# Side-chain requirements of a minibinder against MraZ

The site on the bacterial transcriptional regulator MraZ posed a mixed chemical problem: nonpolar side chains on its helices and loops lay among charged and polar groups. A binder had to cover the greasy surfaces while accommodating neighbours that would otherwise be solvated by water.

Target sequence: MEEPRMVNSFVGNYTCTLDSKGRIMVPAKFRHAIPSELKETLIISKGKDNCLNLYPMSHWNMIMKELSSLEPGPKRRNLVRFYSDTSHQVNIDRSGRIAIPANYLEMLGKPKRVVVVGALTYMEIWDPDSYEKMREEAARTYMESDWEF

Starting design, a helical minibinder of 91 residues: MAFLSPSEERLMIYLLYLIELIESEDDIDFRVFIFFLIQNATKEEIRRLLRFLKKNRKNPKAREYYRVFRRKIREAAEKNGDFAGFFDDDQ

Structure prediction before any mutation:
């Protein structure tokens, strides 16, 4: 009996064009990082920023495990409702595409292109302008921060 | 920029993501991240990440994440021995 494994690592960013049906090609490098037995199903959800999160099932299962380990109460209940309300299963089709639900595209501002960004254990989908703003803020934080390395 | 080894590049990526988690106070994703690190990062990379958290303990989240990360490592050591002796030289 094997424990759950999170060996996938998503690094890099790729610009992807939305087709007329709201589909994008998941970058090949990211598709190959997903365990073959879990390859067809991903979970798309609203991110904390103006992005979407795209989880492989290995990551999603760990989110659920960590939620179940929280103390019962309002915080856990609100987080469970948040994840349940903001998440949607999507499948990678035979051509390597996912269909982004229309309400999630609305959240991104109905862009013609998106940036798919690796976040190590999952992926993010960004409007390109929002992504560039986020990158500039992250770089500034690193350069100007009080973080001690 | 200076050329980095694969291990140094990986550590930099981990550090940048850890900073993002601290700043966003994303407790769930932090816990998922340390589960990933325990399975995939080298012990030296983990020591460097813990050292970073310890150096930044004025930040309440960095302090909290330091304690959580150490606890998860102890739990992993008790479960299968992978991290035996990991804390012996962290005085």
């Amino acid at each position: 009996m094997e424990e759950p494994r999170m060996v996938n690592s998503f690094v890099g960013n790729y610009t992807c064009t939305l087709d007329s049906k709201g589909r994008i090609m998941v970058p090949a490098k990211f598709r190959h990082a997903i365990p073959s037995e879990l390859k067809e199903t991903l979970i798309i959800s609203k991110g904390k920023d103006n992005c979407l999160n795209l989880y492989p099932m290995s990551h999603w299962n760990m989110i659920m495990k960590e939620l179940s380990s929280l103390e019962p109460g309002p915080k856990r209940r609100n987080l469970v409702r948040f994840y349940s309300d903001t998440s949607h299963q999507v499948n990678i089709d035979r051509s390597g595409r996912i269909a982004i639900p229309a309400n999630y595209l609305e959240m991104l501002g109905k862009p013609k292109r998106v940036v798919v960004v690796g976040a190590l254990t999952y992926m993010e989908i960004w409007d390109p302008d929002s992504y560039e703003k986020m990158r500039e803020e992250a770089a500034r934080t690193y350069m100007e921060s009080d973080w001690e390395f | 920029m200076a050329f980095l080894s694969p291990s140094e590049e990986r550590l930099m990526i981990y550090l940048l993501y850890l900073i993002e988690l601290i700043e966003s106070e994303d407790d769930i994703d932090f816990r998922v991240f340390i589960f990933f690190l325990i399975q995939n990062a080298t012990k030296e990379e983990i020591r460097r990440l813990l050292r970073f958290l310890k150096k930044n303990r004025k930040n309440p989240k960095a302090r909290e994440y330091y304690r959580v990360f150490r606890r998860k490592i102890r739990e992993a050591a008790e479960k299968n021995g992978d991290f035996a002796g990991f804390f012996d030289d962290d005085q």

All structures and effects on binding were computed, and none was measured. Each mutant was made from the best design so far, the incumbent, and compared with it. Mutations were carried forward only when a mutant became the incumbent.

## 1. D29N and N59H

D29N with N59H improved predicted binding, and this mutant became the incumbent. In binder helix 2, D29 had only grazed target H59, I63 and Y122, whereas N29 hydrogen-bonded to target H59. The binder's own new H59, in a loop, kept the packing against target W147 and added a hydrogen bond to D146. Either new bond may have helped offset the loss of binder K79's salt bridge to target E3.

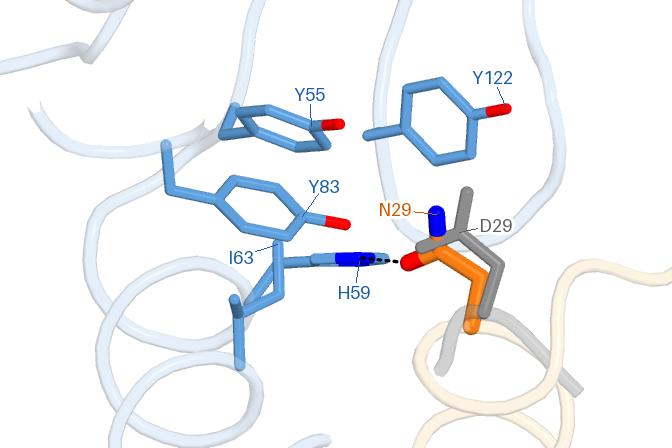
D29N, with the old side chain gray, the new one orange, and target Y55, H59, I63, Y83 and Y122 blue. Dashes in these pictures mark polar contacts in a single prediction; only those that persist from model to model count as bonds in the text.

## 2. F35W

Predicted binding was essentially unchanged by F35W in helix 2. Phenylalanine had lain against target E3, P4, M6 and M62, but tryptophan retained only M62, and binder Q39 lost its hydrogen bonds to the target backbone at P4 and M6. The larger ring apparently offered no advantage.

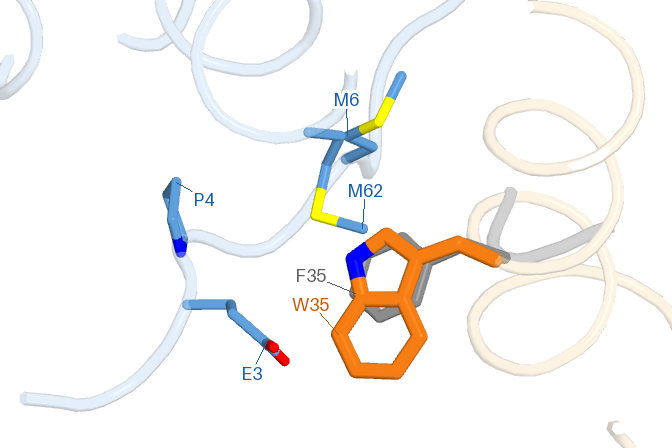
F35W beside target E3, P4, M6 and M62.

## 3. I19V and F52M

Combining I19V and F52M left predicted binding about the same. The smaller valine in helix 1 still reached target W147 and F149, as did methionine in helix 3, although it gave up phenylalanine's contact with E148. These target aromatics seemed to accept nonpolar partners of different shapes.

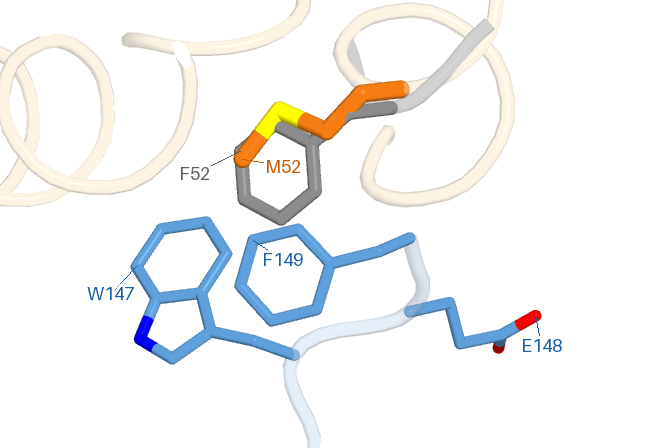
F52M with target W147, E148 and F149.

## 4. E20R and S24Q

E20R and S24Q, both in helix 1, were together predicted to stabilize the complex and were carried forward. Binder E20 had placed a negative charge near target E124, whereas arginine formed salt bridges with both D49 and E124. Binder S24 had lacked a lasting contact, while the longer glutamine rested against target K48 and hydrogen-bonded to D49. Relief of charge repulsion was a plausible contributor, although this mutant did not separate the two mutations.

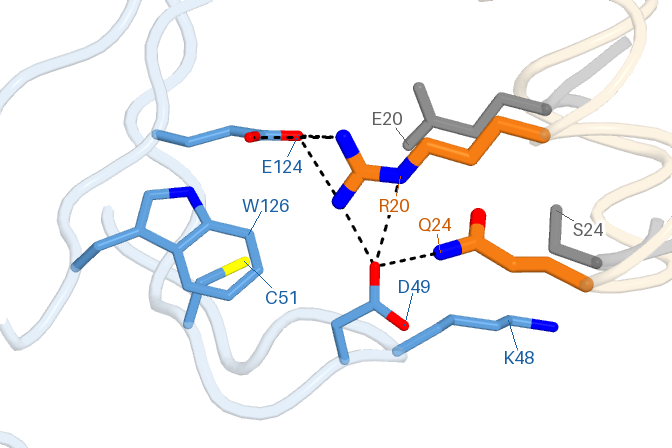
E20R and S24Q near target K48, D49 and E124.

## 5. K55R

K55R made no appreciable difference to predicted binding. Arginine in helix 3 preserved lysine's hydrogen bond to the backbone of target F149 and also packed against that residue, with no evident benefit.

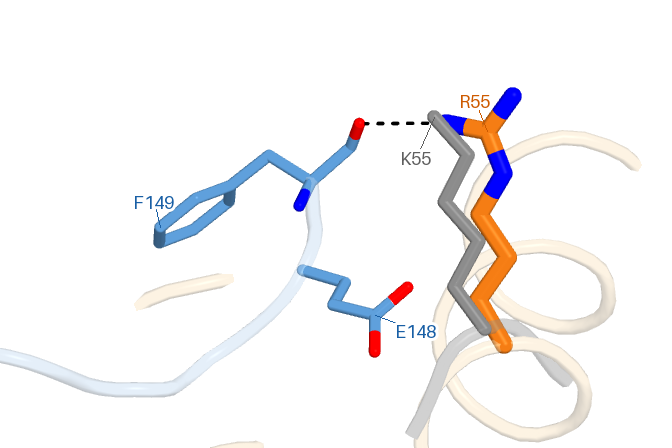
K55R beside target E148 and F149.

## 6. Y14F and F52Q

With Y14F and F52Q, predicted binding was unchanged. Position 14 in helix 1 contacted target L120 with or without its hydroxyl. Binder Q52 lost phenylalanine's contact with target F149 but stayed against W147 and E148 and hydrogen-bonded to the E148 backbone, perhaps an even exchange.

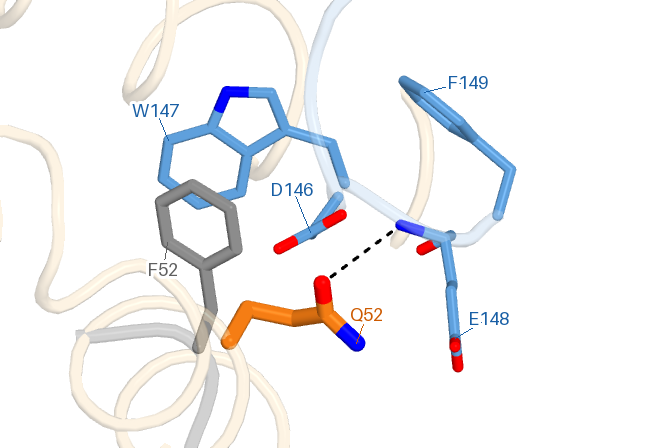
F52Q with target D146, W147, E148 and F149.

## 7. K55H

The K55H mutant roughly matched the incumbent in predicted binding. Histidine lost the hydrogen bond to the target F149 backbone and only brushed E148, suggesting that the bond contributed little.

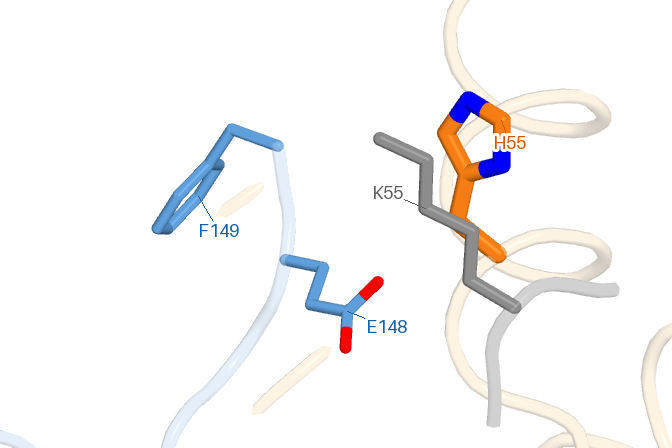
K55H near target E148 and F149.

## 8. Q24N and K55L

Q24N with K55L was predicted neither to stabilize nor to destabilize the complex. The shorter amide at binder position 24 kept the hydrogen bond to target D49 but no longer lay against K48. Leucine could not replace lysine's hydrogen bond and made only glancing contact with target E148 and F149.

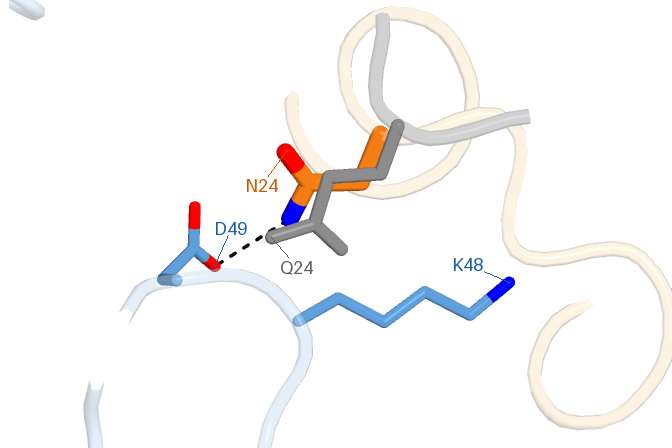
Q24N beside target K48 and D49.

## 9. F33M and K55R

Predicted binding held steady with F33M and K55R. In helix 2, methionine took over phenylalanine's contact with target L120, consistent with a flexible nonpolar chain standing in for a ring. Binder R55 again packed against target F149 and bonded to its backbone.

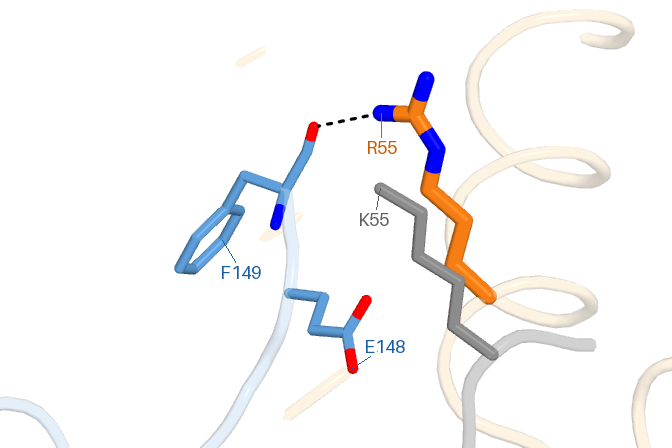
K55R with target E148 and F149.

## 10. L15Y and F36L

L15Y with F36L reduced predicted binding. In helix 1, tyrosine settled against target F149, which leucine had scarcely reached. In helix 2, F36 had contacted target M6 and T121, whereas L36 contacted M62 and T121. Neighbouring binder F35 also lost M6, and hydrogen bonds from binder E23 to target W147 and from binder Q39 to the target P4 backbone disappeared. Poorer coverage of the nonpolar M6 was one possible cause, but the pair alone could not assign the effect.

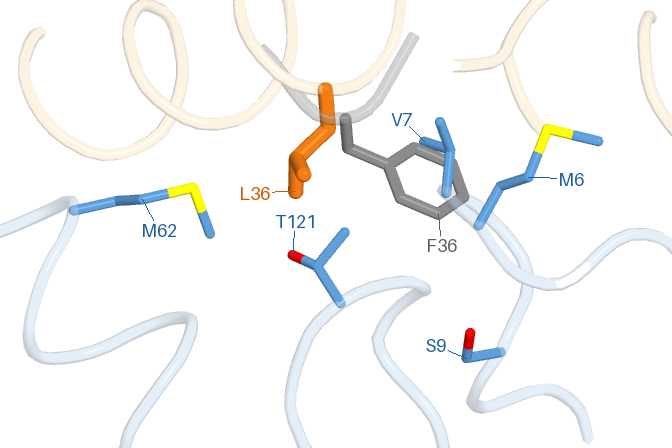
F36L among target M6, V7, S9, M62 and T121.

## 11. L15Y and K55G

Pairing L15Y with K55G left predicted binding unchanged. Binder Y15 again met target F149, and binder E23 again lost its bond to target W147. Glycine gave up lysine's hydrogen bond to the F149 backbone. Because L15Y was tolerated here, F36L became the likelier source of the preceding reduction.

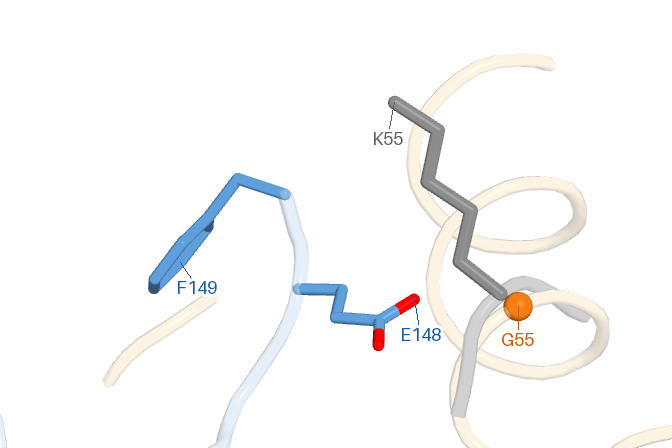
K55G near target E148 and F149.

## 12. M12L and D26P

M12L and D26P together were predicted to destabilize the complex severely. Neither residue at position 12 in helix 1 made a persistent target contact. Binder D26, in the loop before helix 2, had rested against target K48, while proline only skimmed K48 and Y83. Proline removed a negative charge near the lysine and may have constrained the loop unfavorably, but the modest contact changes did not explain so large a loss.

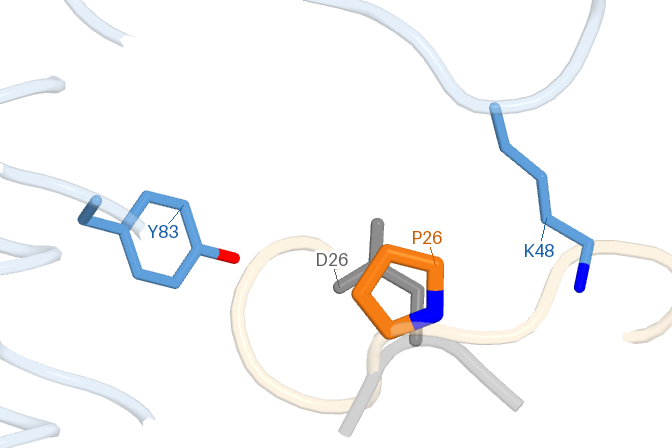
D26P with target K48 and Y83.

## 13. I19Q and R20H

Predicted binding was reduced when I19Q was combined with R20H. Binder Q19 kept target W147 but lost F149, both of which isoleucine and valine had reached. Binder H20 lost the salt bridges to target D49 and E124, retaining only marginal contact with D49. The polar amide beside the aromatic rings, the lost charge pairing, or both could have been responsible.

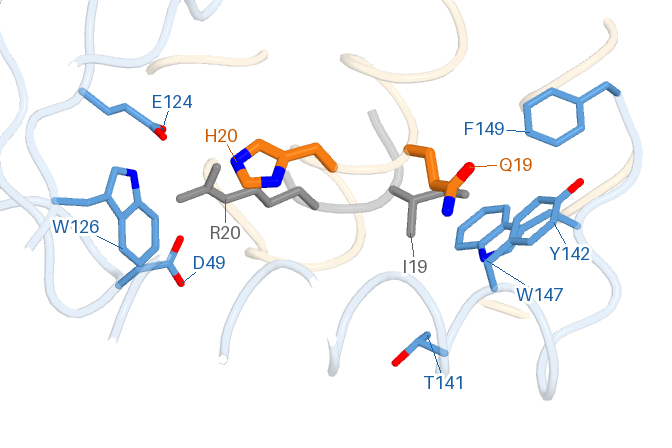
I19Q and R20H near target D49, E124, W147 and F149.

## 14. Y17Q

Y17Q alone improved predicted binding and gave a new incumbent. In helix 1, tyrosine had packed against target L120 and Y122 and hydrogen-bonded to Y122. Glutamine instead lay against target A119, and binder I28 gained contact with target Y83. The slimmer side chain may have let the binder seat better, although the local contacts did not establish this.

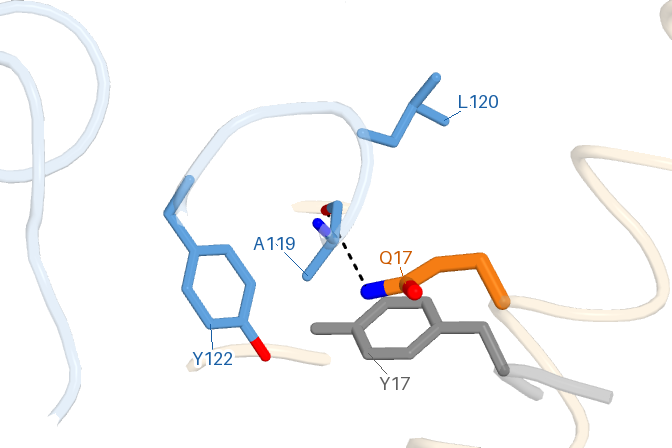
Y17Q beside target A119, L120 and Y122.

## 15. R31K

R31K in helix 2 had little effect on predicted binding. Lysine remained against target E66 without arginine's salt bridge, so that charge pair appeared dispensable.

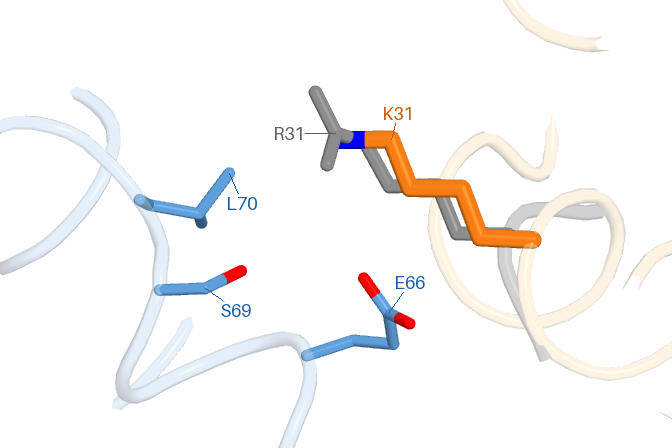
R31K with target E66, S69 and L70.

## 16. R20S

R20S left predicted binding about level with the incumbent's. Arginine's remaining salt bridge, to target E124, was lost, serine found no stable partner, and binder Q24 lost its hydrogen bond to target D49. The gain in mutant 4 may therefore have owed more to removing glutamate than to adding bonds. The result also pointed toward I19Q in mutant 13, although both the background and the replacement at position 20 differed there.

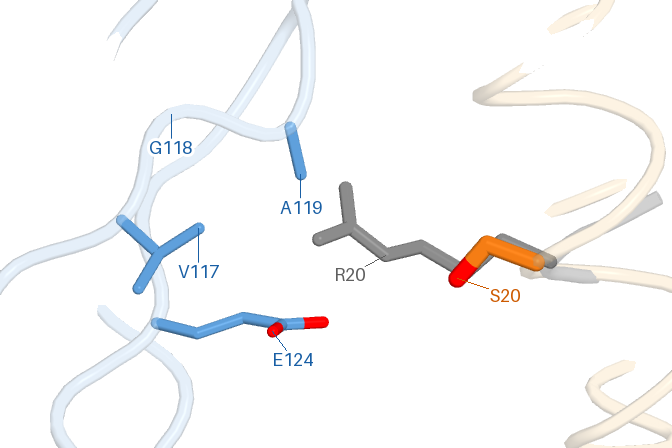
R20S near target V117, G118, A119 and E124.

## The final design and the site's preferences

The best design was mutant 14, which carried Y17Q, E20R, S24Q, D29N and N59H. Its predicted binding was greatly improved over the starting design, and its interface was modelled with confidence.

Final sequence: MAFLSPSEERLMIYLLQLIRLIEQEDDINFRVFIFFLIQNATKEEIRRLLRFLKKNRKHPKAREYYRVFRRKIREAAEKNGDFAGFFDDDQ

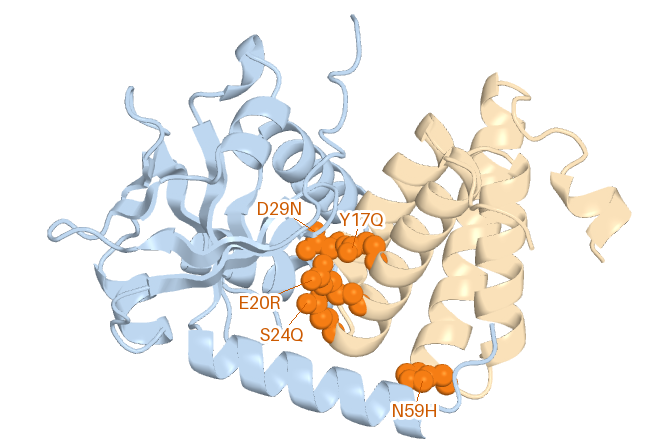
The final complex, with the target pale blue, the binder pale orange, and side chains that differ from the start as orange spheres.

The predictions favored nonpolar coverage of several target patches. Binder I28, V32, F35 and F36 covered the surface around target M6, M62 and I63. Binder I13, Y14 and F33 surrounded target L120, and binder I19, I22 and F52 met the region of target W147 and F149. Within paired mutants, positions 14, 19 and 33 accepted other nonpolar residues, and position 52 accepted methionine or glutamine.

Around these patches, the predictions favored glutamine over tyrosine at binder position 17, the only gain isolated to one mutation. They also favored a nonacidic residue at position 20, where arginine and serine performed alike. The hydrogen-bonding amides at 24 and 29 and the histidine at 59 were supported only as members of pairs. Position 55 tolerated everything tried, and extra contacts there brought no predicted benefit.

The changes to avoid, each inferred from paired mutations, were an acidic residue at binder position 20 facing target D49 and E124, leucine in place of F36, and a polar replacement for I19. Above all, the predictions disfavored proline in the loop at position 26, at least in combination with M12L.